Side-chain replacements in a minibinder for a DUF6455 protein

The starting design is a 90-residue minibinder that rests its second helix against a helical surface of the target, a DUF6455 domain-containing protein from Rhodobacterales. All structures and binding effects described here are computed, and none has been measured.

Target: MDGSPDRLGDLSRHFWLARSVARVMGLNLSECIARGKLTEDQYARMITRCRAGGCAVMCEAWLATQTSRCDKAPSHCAIAEDLNRLAK

Starting design: QNLYELARNIAKEVRKMFSGAADRKVYLMLAIKVEYARQSKSARKVIRKYADKLIEGMMNGGYLNISPSKKERKVLEDALSKILNKIKNQ

Folding the sequences together gives this model.
């Protein structure tokens, strides 16, 4: 049930969640790295924060209701600050 | 499975998961870090010693350019076996 012993969420799940929120905002995180807007270390830290955020269920529910591009990350998102910065 | 077979299999699975090289590399970085945190102090030293070359090898089809001692090899095999198992069970 928990992210044991690490209390962190599943690695693959949170990759999917973070990438999905980014895509709703018109961002491709791999392309952000290719263009120098994001480093590999920054990407890794974002995924770790996403895993620590405790918001996976809310994030999945939010994603399921999105039909158009969002300019800003949802308020529940543990990586909202990072995503909003990349979207500028 | 021996160390080199494990590395090759992880490389294969990660390529199935992500088409982008940056995604694959960041995933591997984190997978090793998660397993490192689960390990004993002595095993952590071995994993830290080889982490960069393990990532490099798994990004290049699983070719590992390392020469660990027999004891080190068993530590790395255990760590990679656990990583591979997690990938396959998600």
């Amino acid at each position: 049930m928990d992210g044991s012993p690490d209390r962190l969420g599943d690695l693959s799940r949170h990759f999917w969640l973070a990438r999905s929120v980014a895509r709703v905002m018109g961002l491709n995180l791999s392309e952000c790295i290719a263009r120098g807007k994001l480093t590999e270390d920054q990407y890794a830290r974002m995924i770790t924060r996403c895993r620590a955020g405790g918001c996976a269920v809310m994030c999945e529910a939010w994603l399921a209701t999105q039909t158009s591009r969002c300019d800003k990350a949802p308020s529940h998102c543990a990586i909202a600050e990072d995503l909003n910065r990349l979207a500028k | 499975q021996n160390l080199y077979e494990l590395a090759r299999n992880i490389a294969k699975e990660v390529r199935k998961m992500f088409s982008g090289a940056a995604d694959r590399k960041v995933y591997l970085m984190l997978a090793i870090k998660v397993e490192y945190a689960r390990q004993s102090k002595s095993a952590r030293k071995v994993i830290r010693k080889y982490a960069d070359k393990l990532i490099e090898g798994m990004m290049n089809g699983g070719y590992l350019n390392i020469s660990p001692s027999k004891k080190e090899r068993k530590v790395l095999e255990d760590a990679l076996s656990k990583i591979l198992n997690k990938i396959k069970n998600q």

Binder V26, Y27 and L30 cover a largely nonpolar target patch around L11, F15, Y43, A44 and I47. Beside them, binder D23 and K25 form salt bridges with target R19 and E40. Each round is compared with the parent sequence, the best design so far.

Round 1. Q: Binder L30 packs against target L11, F15, A44 and I47. What does L30R do? A: It underperforms the parent sequence by a wide margin in silico, and no reliable bound arrangement emerges. Burying a charge among these nonpolar side chains is probably too costly.

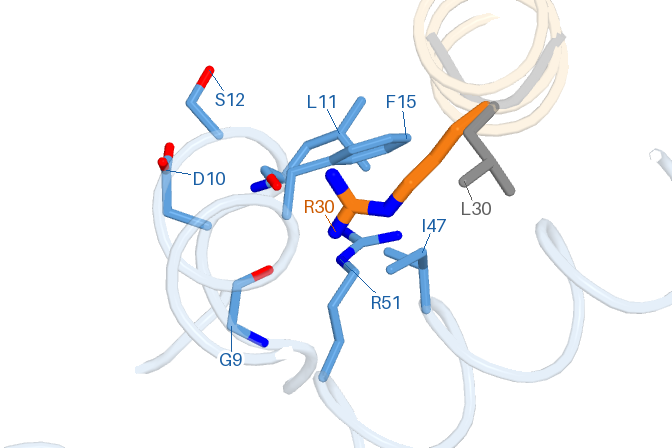
L30R, overlaid on the earlier pose near target L11, F15 and I47, with the old side chain gray, the new one orange and target residues blue. Here and below, any dashes link polar atoms that lie close in one sampled model; the discussion ignores those that don't recur across predictions.

Round 2. Q: Binder V34, in helix 2, only grazes target D6 and R51. How does V34F fare? A: It is expected to be a weaker binder. The ring reaches target L11 and R51, while binder Y27 loses its hydrogen bond to target S12. A bulky nonpolar group may fit poorly at this charged edge.

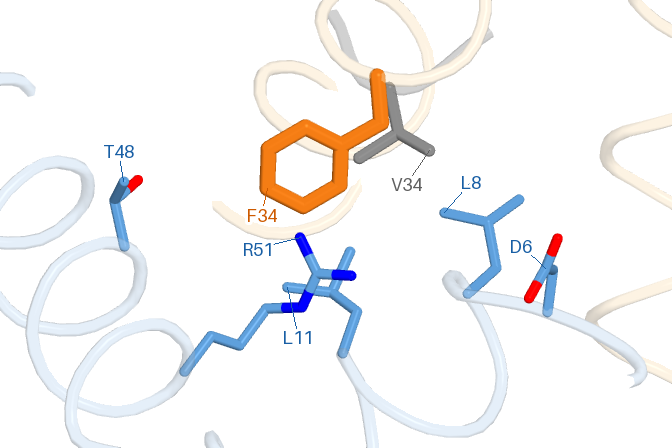
V34F with target D6, L11 and R51.

Round 3. Q: The binder's last residue, Q90, lies against target S12 and hydrogen-bonds to it. What follows from Q90D? A: The prediction is essentially unchanged, and the parent sequence stays. Aspartate hardly reaches target S12, and binder Y27 also loses its bond to that serine. Neither hydrogen bond seems essential here.

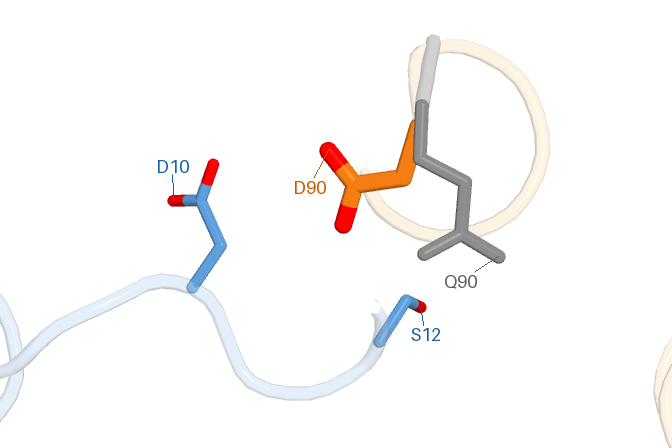
Q90D with target D10 and S12.

Round 4. Q: Binder V26 contacts target F15, E40, Y43 and A44, while Y27 contacts target L11 and F15 and hydrogen-bonds to S12. What is the effect of V26I+Y27F? A: The predicted effect is strongly negative. I26 trades target A44 for I33, which binder A22 stops touching. F27 stays in contact but has no hydroxyl to offer target S12. The larger residue at 26 may disturb a snug fit, though the two replacements cannot be judged separately.

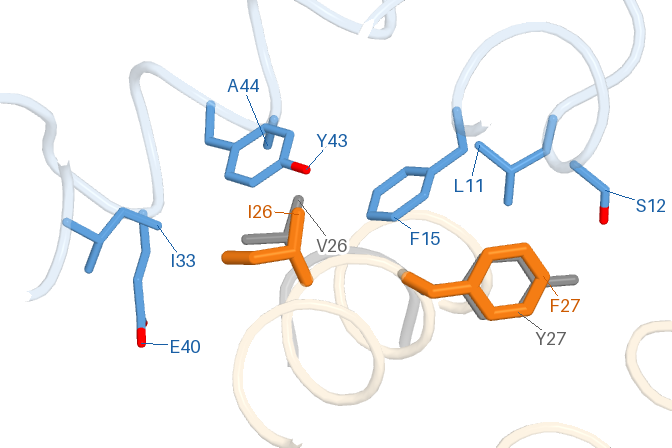
V26I+Y27F with target S12, F15, I33, Y43 and A44.

Round 5. Q: Binder A22 sits against target S30 and I33, one helical turn from where V26 meets target F15 and Y43. How does A22E+V26A compare? A: It scores far below the parent sequence, and its placement on the target is uncertain. Glutamate may crowd a tight spot, alanine may leave a hollow, or both.

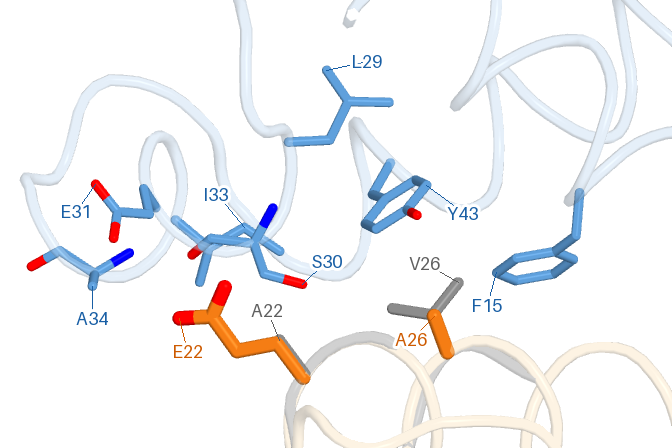
A22E+V26A, overlaid on the earlier pose near target F15, S30, I33 and Y43.

Round 6. Q: Binder A31, in helix 2, just brushes target L11. What happens with A31F? A: The variant underperforms in silico. F31 packs against target L11, but binder Y27 loses that contact and leans on target S12. The new ring may displace an existing interaction more than it adds one.

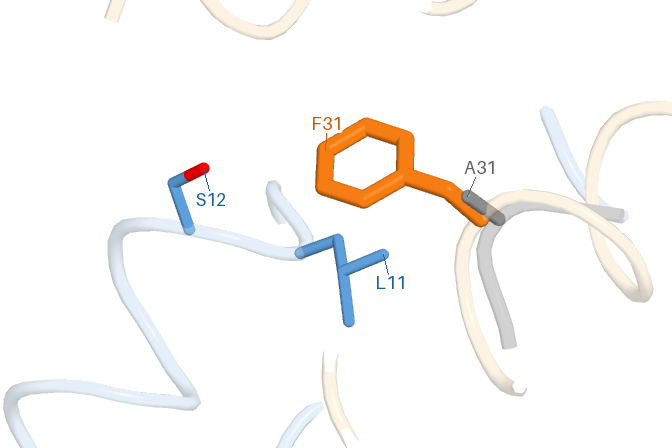
A31F with target L11 and S12.

Round 7. Q: Binder A22 nestles against target S30 and I33. What does A22L do on its own? A: A much weaker binder is expected, and the complex cannot be modelled with confidence. Leucine is nonpolar like alanine, so size is the likely problem: the helix seems to pass too close to the target here for a long side chain.

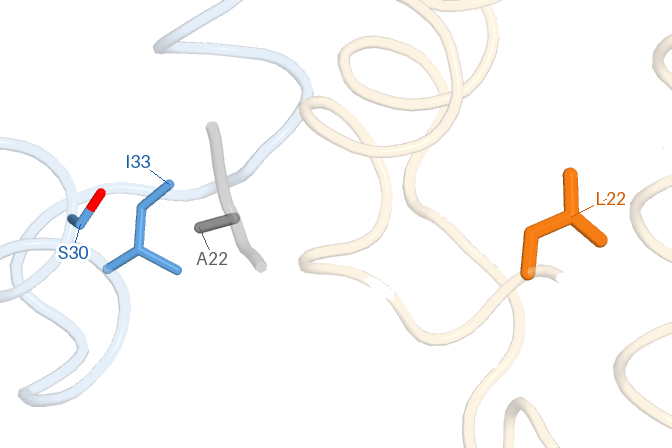
A22L, overlaid on the earlier pose near target S30 and I33.

Round 8. Q: In the loop before helix 2, binder F18 contacts target F15 and R19, while G20 has no lasting partner. How does F18L+G20S fare? A: It outperforms the parent sequence in silico, and both replacements are carried forward. L18 keeps only target F15, and S20 hydrogen-bonds to target S30, which binder D23 releases. Binder M29 gains contact with target E40, while V26 loses target F15. Serine may anchor and stiffen the loop, but either replacement could account for the gain.

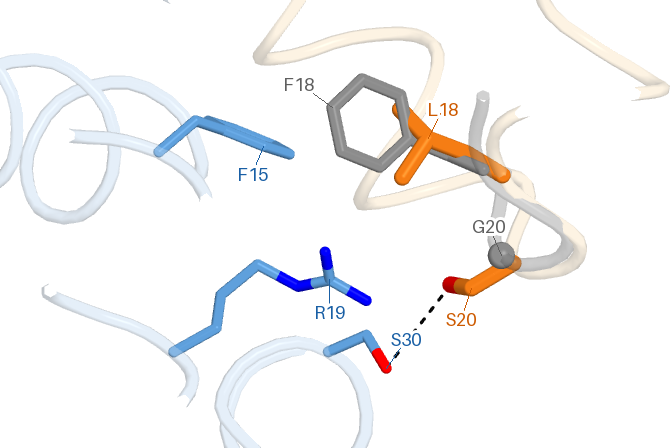
F18L+G20S with target F15, R19 and S30.

Round 9. Q: Binder I32, in helix 2, makes no consistent contact with the target. What comes of I32T? A: The predicted effect is large and negative, leaving no trustworthy pose. Interface contacts do not explain this. Isoleucine may support the binder's own fold, which the smaller, more polar threonine could loosen.

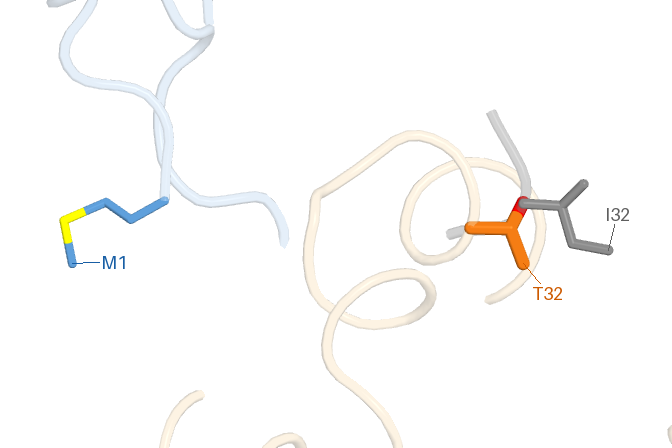
I32T with target M1.

Round 10. Q: In the current parent sequence, binder V34 only skims target R51. What is the effect of V34D? A: The variant is expected to be a stronger binder and becomes the parent sequence. D34 forms a salt bridge with target R51 and rests against target P5. Binder V26 regains target F15, and D23 and Y27 add packing with target R19 and S12, respectively. Pairing opposite charges probably secures this end of the helix.

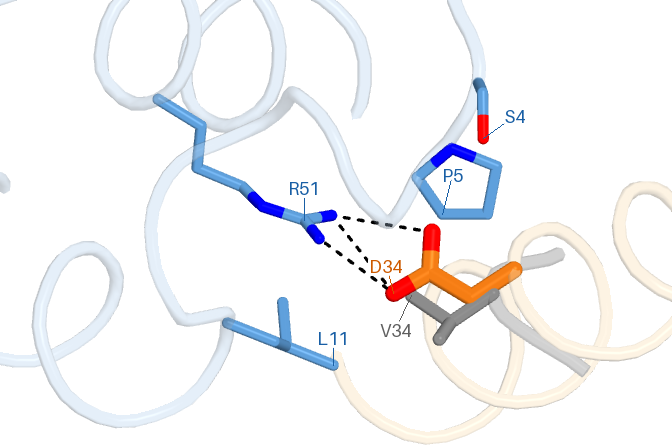
V34D with target P5, L11 and R51.

Round 11. Q: Binder D34 touches target P5 and pairs with target R51. How does D34F compare? A: It scores far below the parent sequence in the prediction. The ring contacts target L11 and R51, as in round 2, but the salt bridge is gone. Nonpolar packing apparently cannot substitute for the charge pair.

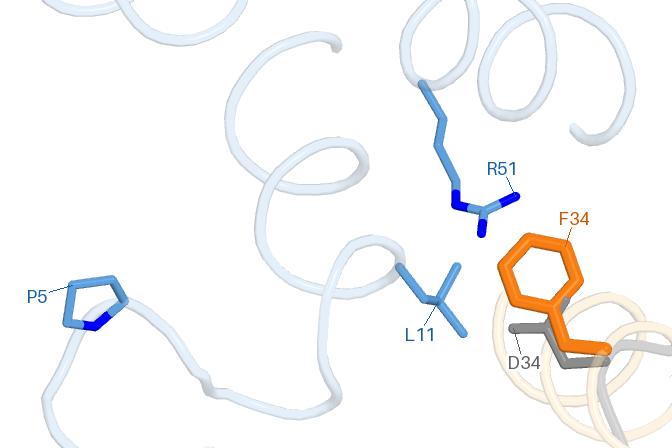
D34F with target P5, L11 and R51.

Round 12. Q: Binder L18 lies against target F15. What does L18S do? A: It comes out about level in silico, and leucine is kept. S18 only grazes target R19, while binder D23 and V26 lose packing with target R19 and F15, respectively. A nonpolar side chain at this loop position seems dispensable.

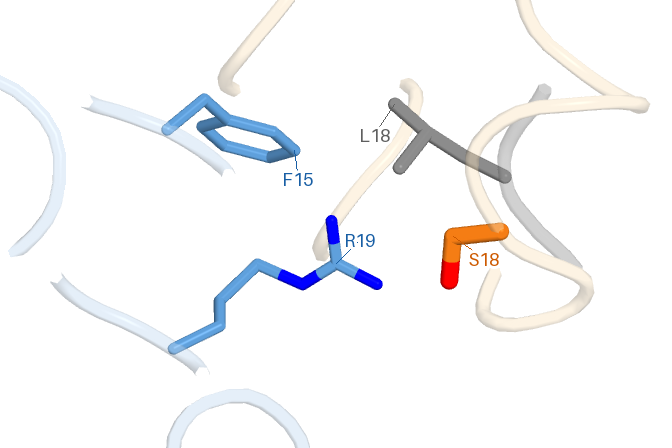
L18S with target F15 and R19.

Round 13. Q: Binder D34 meets target P5 and R51. What happens with D34E, which keeps the charge and adds a methylene? A: The predicted effect is negative. E34 makes the same packing contact and salt bridge, so the contacts offer no explanation. The longer, more flexible side chain may pay more to hold the same position.

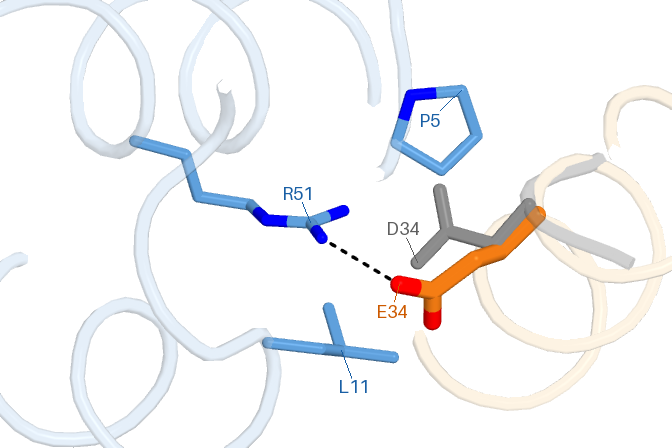
D34E with target P5, L11 and R51.

Round 14. Q: Binder V26 is surrounded by target F15, E40, Y43 and A44. How does V26E fare? A: It underperforms heavily in silico, with no dependable binding pose. A carboxylate here would probably be stripped of water in a mostly nonpolar pocket and repelled by target E40.

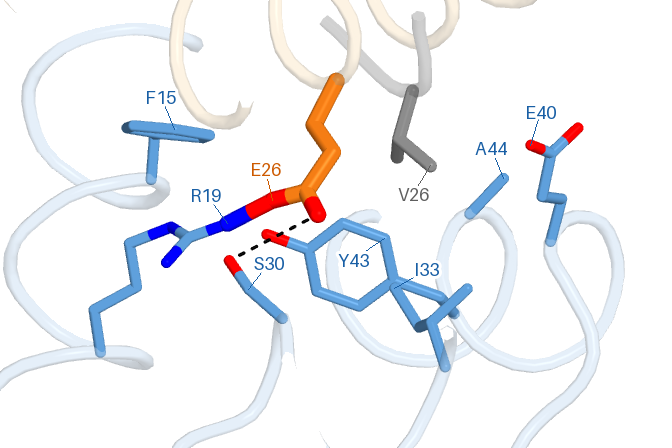
V26E with target F15, E40, Y43 and A44.

Round 15. Q: Binder M17, in helix 1, lightly touches target S12, and V26 occupies the pocket between target F15, E40, Y43 and A44. What follows from M17S+V26L? A: This pair is expected to be a far weaker binder. S17 has no regular target contact. L26 keeps three of its neighbours but loses target E40, as does binder M29. Leucine may be the wrong shape for the pocket, although losing methionine could also matter.

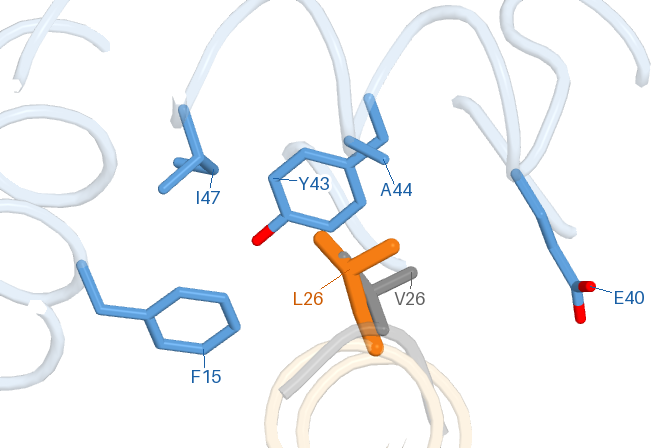
V26L with target F15, E40, Y43 and A44.

Round 16. Q: Binder L18 again starts out against target F15. What is the effect of L18D? A: The predicted effect is roughly neutral, so the parent sequence stands. D18 makes a backbone hydrogen bond with target R19, while binder D23 loses its salt bridge to that arginine. Binder M17 picks up target F15 as V26 leaves it. These exchanges may cancel out, consistent with a tolerant loop position.

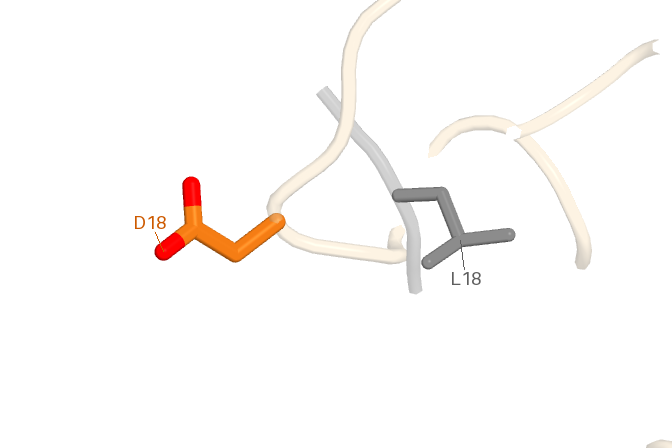
L18D, with the old binder overlaid on the new pose and no target residue near enough to draw.

Round 17. Q: Binder Y27 covers target L11, S12 and F15 and hydrogen-bonds to S12, while A37 touches target P5. How does Y27A+A37G compare? A: In silico it scores far below the parent sequence. A27 retains only target F15, and G37 loses its hold on the target. Removing the ring probably uncovers nonpolar surface, and glycine may weaken the helix, but their shares cannot be separated.

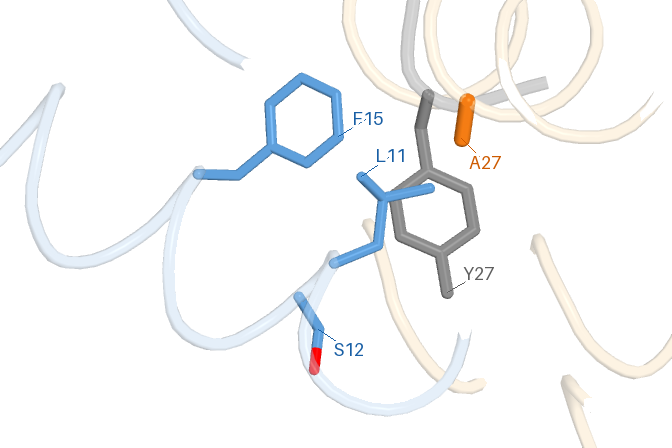
Y27A with target L11, S12 and F15.

The best design overall comes from round 10 and carries F18L+G20S+V34D. It is expected to be a much stronger binder than the starting design, and its interface is predicted with confidence.

Final design: QNLYELARNIAKEVRKMLSSAADRKVYLMLAIKDEYARQSKSARKVIRKYADKLIEGMMNGGYLNISPSKKERKVLEDALSKILNKIKNQ

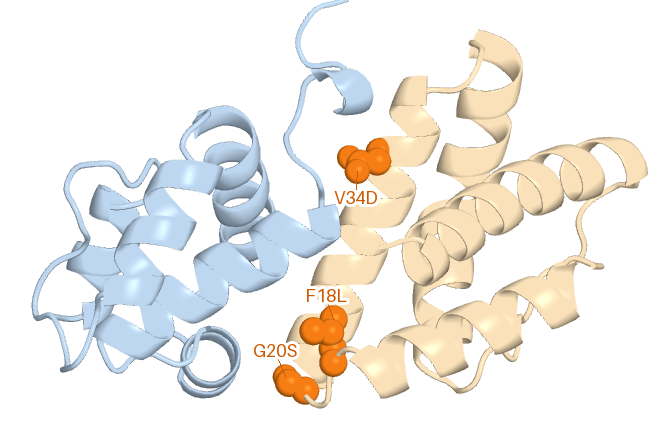
The whole final complex, with the target pale blue, the binder pale orange and side chains that differ from the start as orange spheres.

The predictions favor a closely fitted nonpolar face on helix 2. Binder position 22 suits a small alanine against target S30, position 26 a valine between target F15, Y43 and A44, and position 30 a leucine over target L11, A44 and I47. Tyrosine at 27 covers target L11, S12 and F15, though it was only changed alongside other replacements.

Around that face, they favor matched polar partners. Aspartate at binder position 34, facing target R51, does better than valine, glutamate or phenylalanine. The final model also has a hydrogen bond from binder S20 to target S30, and salt bridges from binder D23, K25 and R38 to target R19, E40 and D6, none tested by a replacement of its own. Binder positions 18 and 90 tolerate the changes tried.

The predictions argue against charge at binder positions 26 and 30, extra bulk at 22 and 31, and a ring at 34. They also favor keeping binder I32, even though it makes no lasting contact with the target.